# Mutating a minibinder against 6-phosphogluconolactonase

The target was 6-phosphogluconolactonase from Streptomyces.

Target sequence: MRFDLVHLGLGPDGHTASLVPRDPVLEVSDRLVALTTPYMGHQRMTLTYPALARAQQVLWLITGADKREPLSRLVAGDRSIPAGRVEAAASLVLADAAAGQGPARVDAQSPARP

Starting binder: QRNIDLGGFDSDGDIIVFIRVNGKWYRIKLSDVPKGASIFVEIEYDDDDDDYYVTITIRKPDGSVRTYRYELQ

Backbone model:
């Protein structure tokens, strides 16, 4: 199974989808979908890392100042948060100013605007 | 070709776009993007330059369009 585009969120703790920190689901490698361990009586179904790696595009939609820290880590390549381990052919983040105004990194672009 | 509709994205006018290409992240700031705008992002490889380019097209609710082209280095 392959996906053209997968939309993801980012939690304040750095999780994405239901790939939560310290859950055994982070290590599932043989299935595209898996259940997390229960939390307060609830299991969640999530795409696994292998599933996300099959996406042609991943899009993160990220808002809020509580996302500034994990977003900064994500775009710094920090694999210690669950979102940082997502490996898709192409990745795109859209963030509001509250989330996206972190340290200026990799600003090598010149707009062609007159 | 990637098309993104910001109809549900609440912005204070600035949108920060991060793009990952060849394991590197690039940051682009889009100023004064109105709520309800459509953002289209195209990434292409230019054989002549051996470089990647990003074209961002913003279609505003009033029908006006802005286009930005960035060279990723």
């Amino acid at each position: 199974m392959r996906f053209d585009l997968v939309h993801l969120g980012l939690g304040p703790d750095g999780h994405t989808a239901s790939l939560v920190p310290r859950d055994p689901v982070l290590e599932v490698s043989d299935r595209l979908v898996a259940l997390t361990t229960p939390y307060m009586g609830h299991q969640r179904m999530t795409l696994t890392y292998p599933a996300l790696a099959r996406a042609q595009q991943v899009l993160w939609l990220i808002t809020g100042a509580d996302k500034r820290e994990p977003l900064s880590r994500l775009v710094a390549g920090d694999r210690s948060i669950p979102a940082g381990r997502v490996e898709a052919a192409a990745s795109l983040v859209l963030a509001d100013a509250a989330a996206g105004q972190g340290p200026a990194r990799v600003d090598a672009q010149s707009p062609a605007r007159p | 070709q990637r098309n993104i509709d910001l109809g549900g994205f609440d912005s204070d006018g600035d949108i920060i776009v991060f793009i990952r290409v060849n394991g590197k992240w690039y940051r682009i700031k889009l100023s004064d993007v109105p709520k309800g705008a459509s953002i289209f992002v195209e990434i292409e490889y230019d054989d002549d330059d051996d470089d990647y380019y990003v074209t961002i097209t913003i279609r505003k609710p009033d029908g006006s369009v802005r286009t930005y082209r960035y060279e990723l280095q």

All structures and effects described here were predicted by computation at the binding interface, not measured.

## The strands along target residues 90–95

Trial 1 introduced I16M, F18H, R20H and Y68F into the starting binder, the first baseline, and ranked far worse. Originally, I16, F18 and R20 in the binder's second strand formed backbone hydrogen bonds with target A95, V93 and S91, while F18 rested against target L71, V75, V93 and G100. The mutant could not be placed reliably. A polar histidine may have suited that hydrophobic patch poorly.

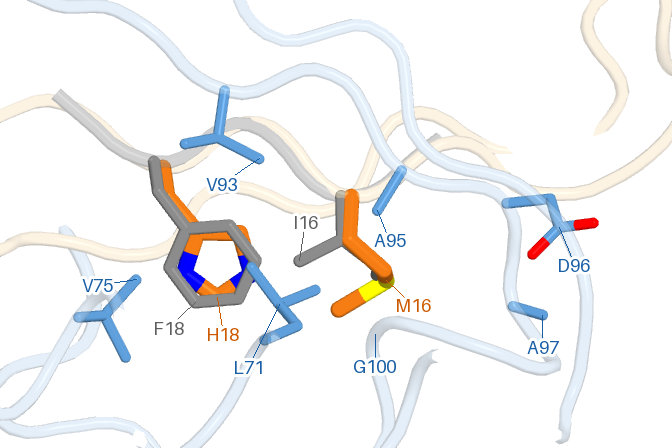
F18H and I16M near target L71, V75, V93 and A95, with old side chains gray, new ones orange and target residues blue. In every panel, a dashed line is a polar contact in that particular model; the text goes by what most predictions agree on, which may be fewer bonds.

In trial 2, R2Y and I16F improved the modelled interface. On the first strand, arginine had only grazed the target, whereas Y2 packed against target Q57 and L92 and hydrogen-bonded to the backbone of A90, S91 and L92. F16 kept the backbone bond to target A95 and extended its packing from G100 to A97 and Q101. Either ring could have helped by covering more surface, and both entered the baseline.

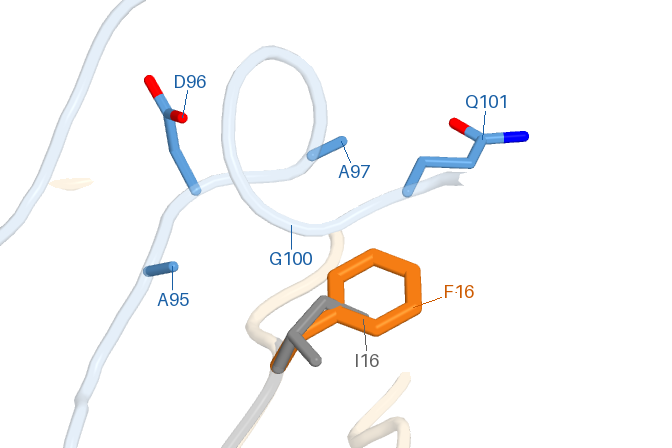
I16F beside target A95, A97, G100 and Q101.

Trial 3 paired Q1Y with V41F, and the predicted effect was negative. The binder's first residue lost its backbone hydrogen bond to target Q57. On the fourth strand, F41 reached target L94 as well as L92, so extra hydrophobic contact did not guarantee a better design.

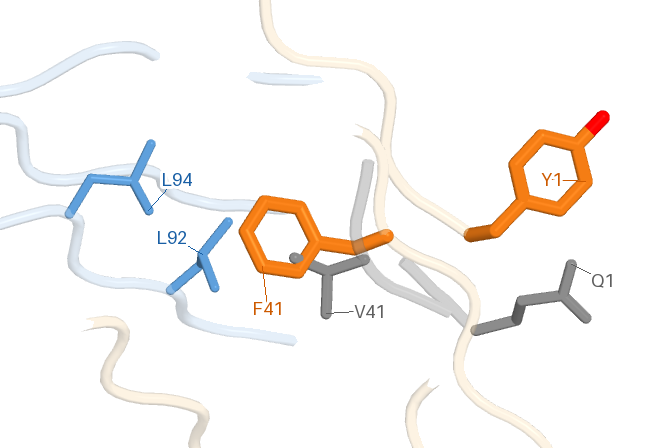
V41F and Q1Y, with target L92 and L94.

I4V and R20K, in trial 4, were predicted to be harmless but no help, and neither was kept. The shorter V4 still met target L59, and K20 formed a backbone bond with target S91, which arginine only brushed in this baseline. Both mutations preserved side-chain character, consistent with the level result.

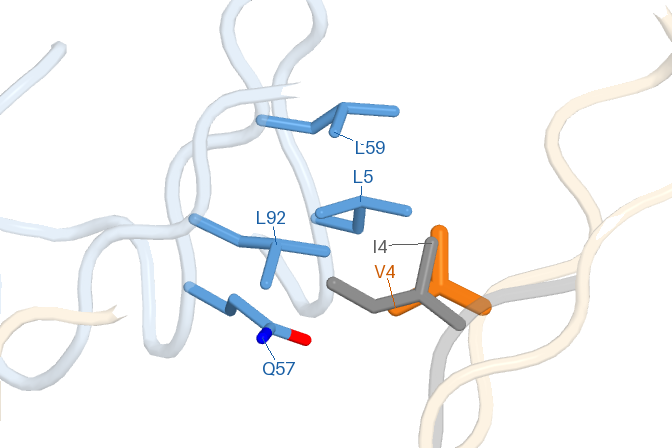
I4V among target L5, Q57, L59 and L92.

## The hydrophobic patch and the surface around target G100

Trial 5 combined L6P, F16H, Y26D and V41N, and the modelled interface deteriorated sharply. Binder positions 6 and 26 let go of target L94 and D107, respectively. H16 kept its backbone bond but packed only against target G100, while N41 set a polar amide against target L92. The binder also shifted as a whole, making the damage hard to assign.

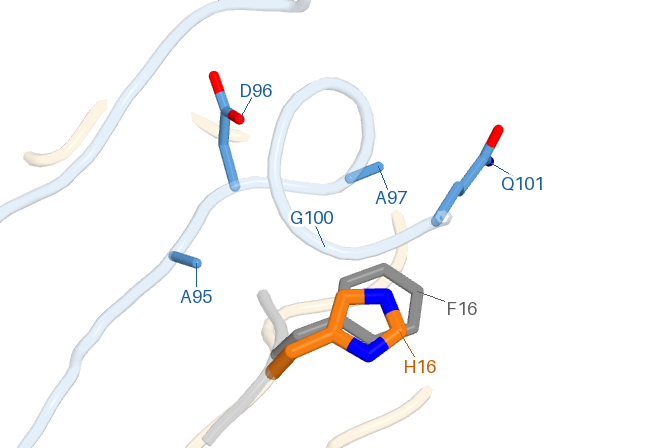
F16H near target A97, G100 and Q101.

With F18I, R69K, Y70F and L72F, trial 6 ranked far worse. I18 held on to target V93 but no longer reached L71, V75 or G100, suggesting that hydrophobicity without the ring's reach was insufficient. On the sixth strand, K69 lost the backbone bond to target A112, and F70 moved from target Q109 to P111.

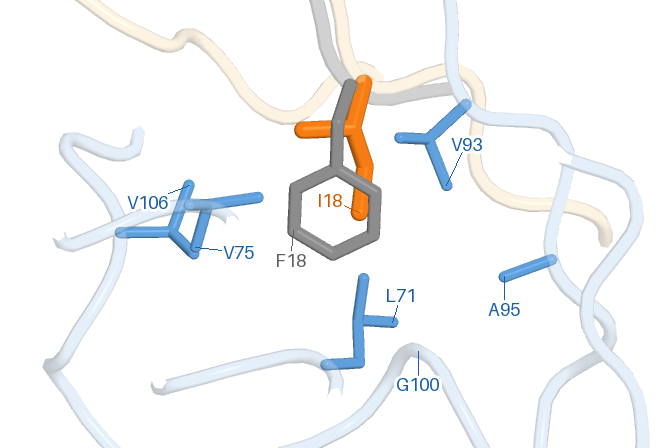
F18I facing target L71, V75 and V93.

Trial 7 made the mutations F9L, F16K, R20Y and R69K, with a strongly negative predicted effect. The binder's loop residue F9 had covered target L61, T63, L94 and A95, but leucine retained only T63. K16 gave up packing against target A97 and Q101, and K69 again lacked the bond to target A112. Y20 gained a backbone bond and packing at target S91, apparently too little to compensate.

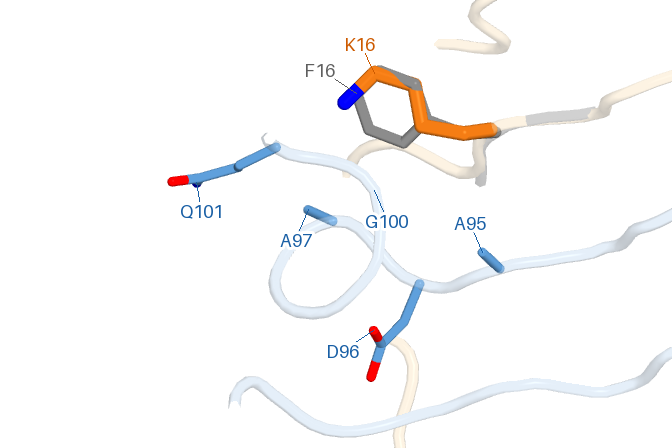
F16K beside target A95, A97, G100 and Q101.

In trial 8, F18V and E71H were predicted to be very harmful. V18 kept its backbone bond, but its packing shrank to target V93 alone. Binder position 71 lost only faint contacts, although nearby R69 also lost its bond to target A112. Removal of the F18 ring was the likeliest cause.

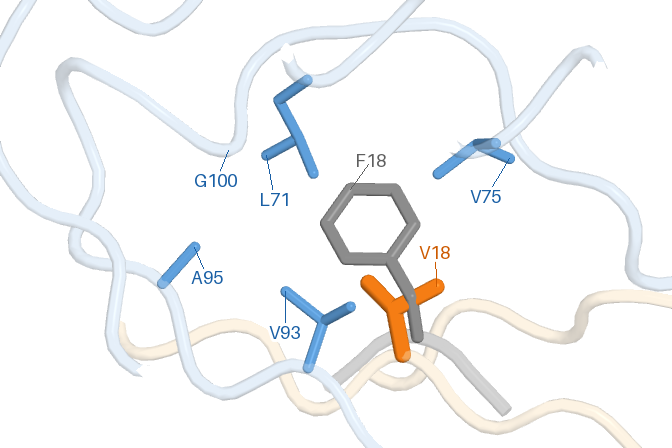
F18V with target L71, V75, V93 and G100.

L6T and F16G ranked worse in trial 9. T6 did not maintain leucine's contact with target L94. Glycine preserved the backbone bond to target A95 but had no side chain to lay over A97, G100 and Q101. Strand pairing could therefore survive while the packing around it disappeared.

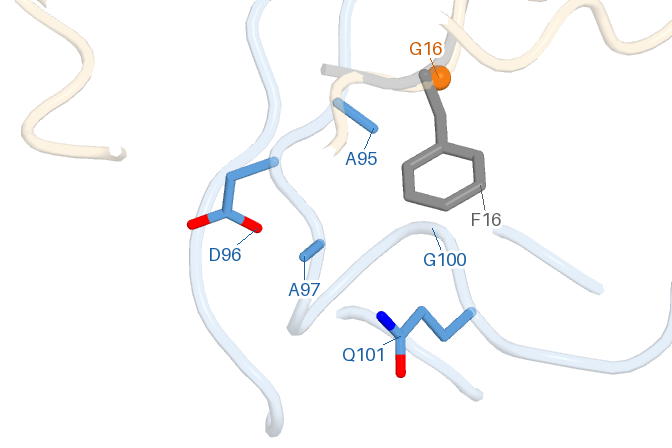
F16G next to target A95, A97, G100 and Q101.

Trial 10 brought together Y2M, I4F, F18I and V41R, and the modelled interface deteriorated greatly. M2 lost tyrosine's hydrogen bonds, I18 missed target V75 and G100, and the charged R41 left target L92. F4 picked up contact with that leucine, but this did not rescue the combination.

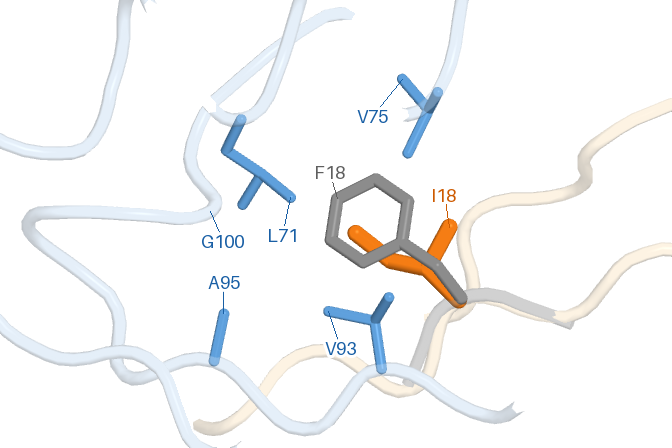
F18I alongside target L71, V75, V93 and G100.

## The target's C-terminal tail and the binder's loops

For trial 11, the predicted effect of W25Q, R27A, R69Y and Q73N was strongly negative. On the third strand, W25 had spanned target V75, S91 and V93, while glutamine reached only V75. A27 lost arginine's hydrogen bonds to the backbone of target G100 and G102, and Y69 lost the bond to target A112. The unchanged binder F18 also shed contacts, hinting that its neighbors helped to seat it.

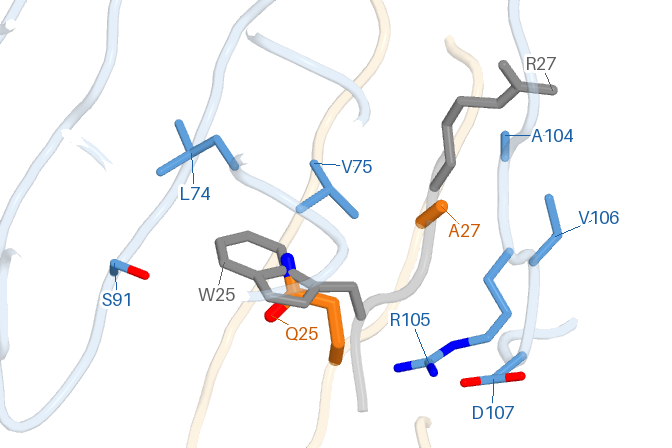
R27A and W25Q near target V75, S91, A104 and R105.

Trial 12, with D14T and E71Y, ranked about level with the baseline. T14 settled against target A97, and Y71 gained a backbone bond to target Q109 and packing against P111. Binder R27 formed a salt bridge with target D107, while binder R69 lost its bond to target A112. The contacts did not explain why these gains brought no benefit, and neither mutation was retained.

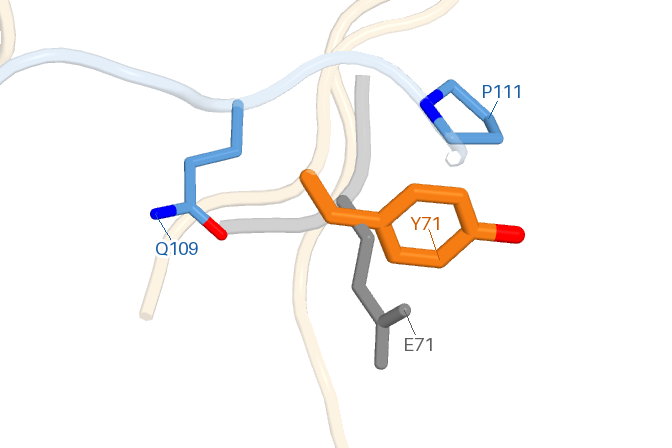
E71Y beside target Q109 and P111.

G8F, I15V, R27E and Q73N were together predicted to be helpful in trial 13. Where glycine had made no lasting contact, F8 packed against target L61 and T63. E27 exchanged arginine's bonds to the target backbone for a salt bridge with the positively charged target R105. V15 eased away from target L94, and N73 just brushed target Q109. The new ring and the charge pairing were both plausible contributors, and all four mutations joined the baseline.

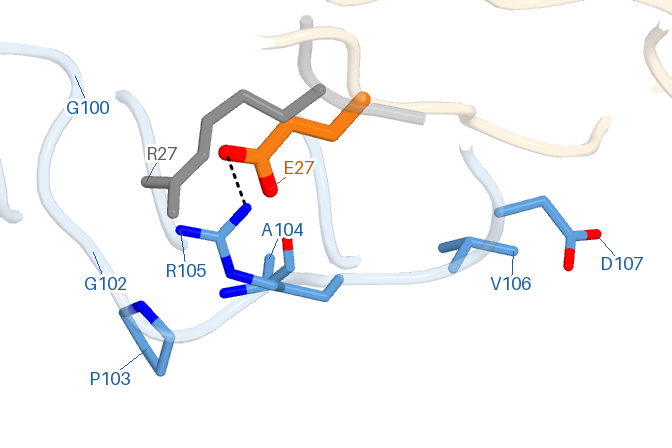
R27E with target G100, G102, A104 and R105.

Trial 14 added I4V and E71R, and the predicted effect was positive. V4 kept target L94 but lost L59, while binder position 71 traded a glancing contact with target Q109 for one with A112. These changes offered no clear explanation. I4V had appeared in the neutral trial 4, but with another partner and baseline, so E71R could not take sole credit. Both were carried forward.

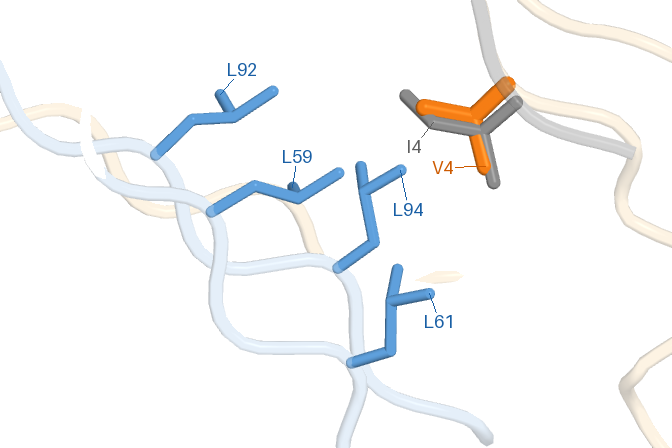
I4V near target L59, L61, L92 and L94.

## Both faces of the paired strands

In trial 15, Y2I and F9E ranked worse than the updated baseline. I2 retained target L5, Q57 and L92 but lost L59. F9 had lain against target T63, L94, A95 and D96, whereas glutamate found no stable contact. A carboxylate was probably a poor match for a surface bearing a leucine and an aspartate.

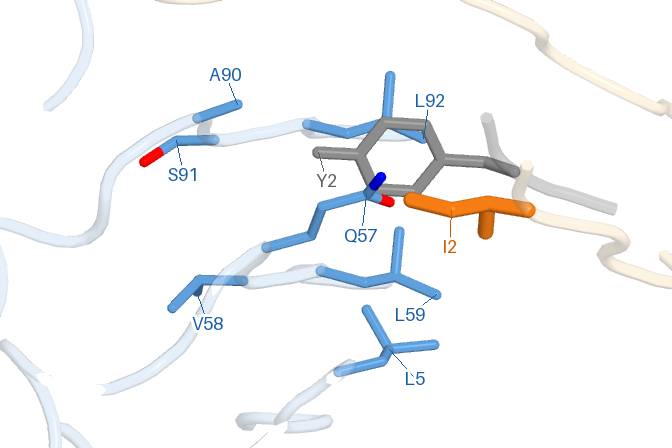
Y2I among target L5, Q57, L59 and L92.

Trial 16 introduced F18L, K24S, W25V and Y68M, a set predicted to be very harmful. L18 lost target L71 and R105. W25 had covered target W60, L74, V75, S91 and V93 and hydrogen-bonded to the L74 backbone; of these, valine kept only V75. New contacts with the target's tail, including binder M68 against target R113, seemed a poor substitute for the two rings.

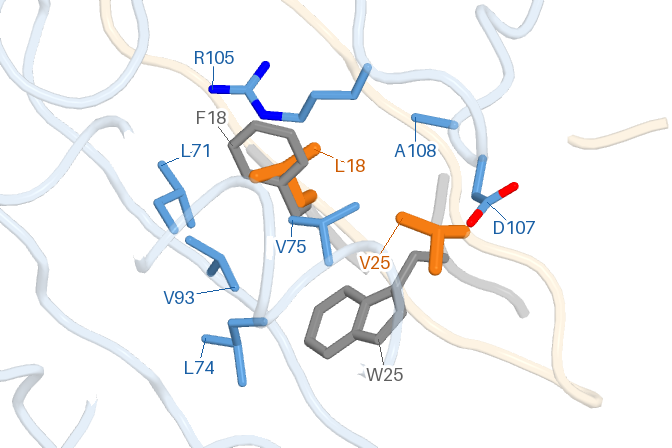
F18L and W25V facing target L71, L74, V75 and V93.

With Y2F and E27L in trial 17, the modelled interface deteriorated. F2 packed against the same residues as tyrosine. E27 was by now only loosely touching the tail, and leucine added packing against target V106 and A108 and a backbone bond to Q109. Binder I39 lost target L94, but the contacts gave no clear reason for the decline.

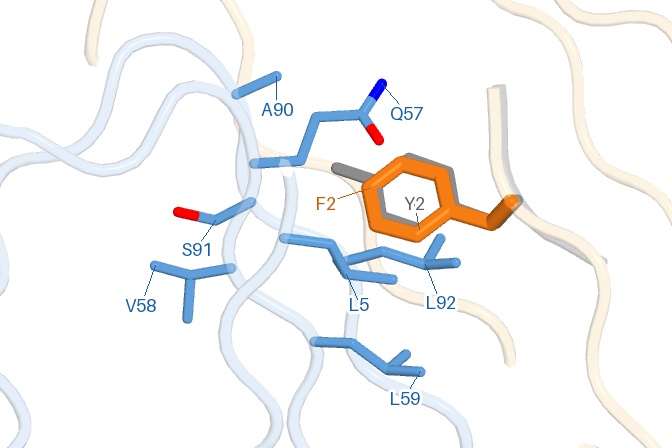
Y2F with target L5, Q57, L59 and L92.

Trial 18, comprising V4W, F16W, W25Y and Y68D, ranked far worse. The bulky W4 moved onto target Q57, A90, S91 and L92, apparently displacing binder Y2 from target L5, L59 and L92. W16 lost target A97, and Y25 held only target V75. Aromatic residues did not appear interchangeable at these sites.

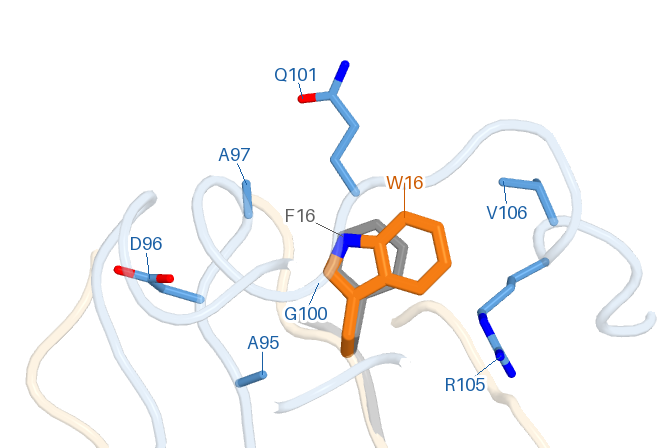
F16W beside target A97, G100 and Q101.

In trial 19, V41R and N73T had a negative predicted effect. R41 replaced hydrophobic packing against target L92 with a hydrogen bond to Q57, and binder W25 lost its bond to target L74. Binder position 73 remained marginal, making the arginine the more likely cause.

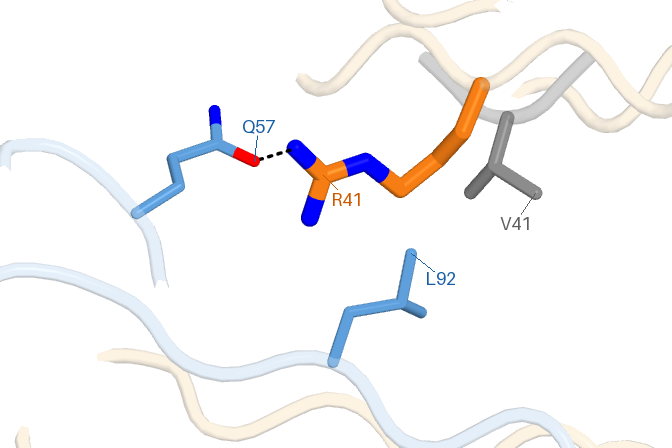
V41R near target Q57 and L92.

## The whole interface

The best design came from trial 14 and carried R2Y, I4V, G8F, I15V, I16F, R27E, E71R and Q73N. It ranked far better than the start, and its interface was predicted with confidence.

Final binder: QYNVDLGFFDSDGDVFVFIRVNGKWYEIKLSDVPKGASIFVEIEYDDDDDDYYVTITIRKPDGSVRTYRYRLN

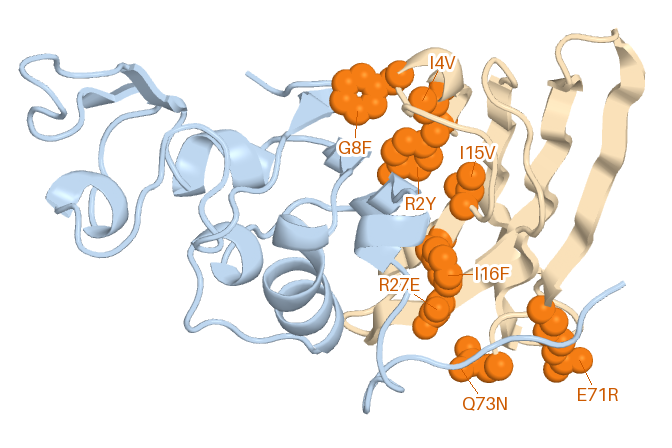
The final complex, with the target pale blue, the binder pale orange and side chains that differ from the start as orange spheres.

The predictions favored a binder whose second strand paired, through positions 16, 18 and 20, with the backbone of target A95, V93 and S91. Around that pairing they favored particular aromatic side chains: F18 and W25 over the hydrophobic patch at target V75 and V93, F16 across target A97, G100 and Q101, Y2 near target Q57 and L92, and F8 and F9 around target T63. Compact hydrophobic residues at binder positions 4 and 41 suited target L94 and L92. Glutamate at binder position 27 was compatible with target R105, although their salt bridge did not persist.

Since mutations always came in groups, these preferences remained inferences. The predictions argued against shrinking the rings at binder positions 18 and 25, putting charges at 9, 16 or 41, crowding position 4, or trading central packing for contacts with the target's tail.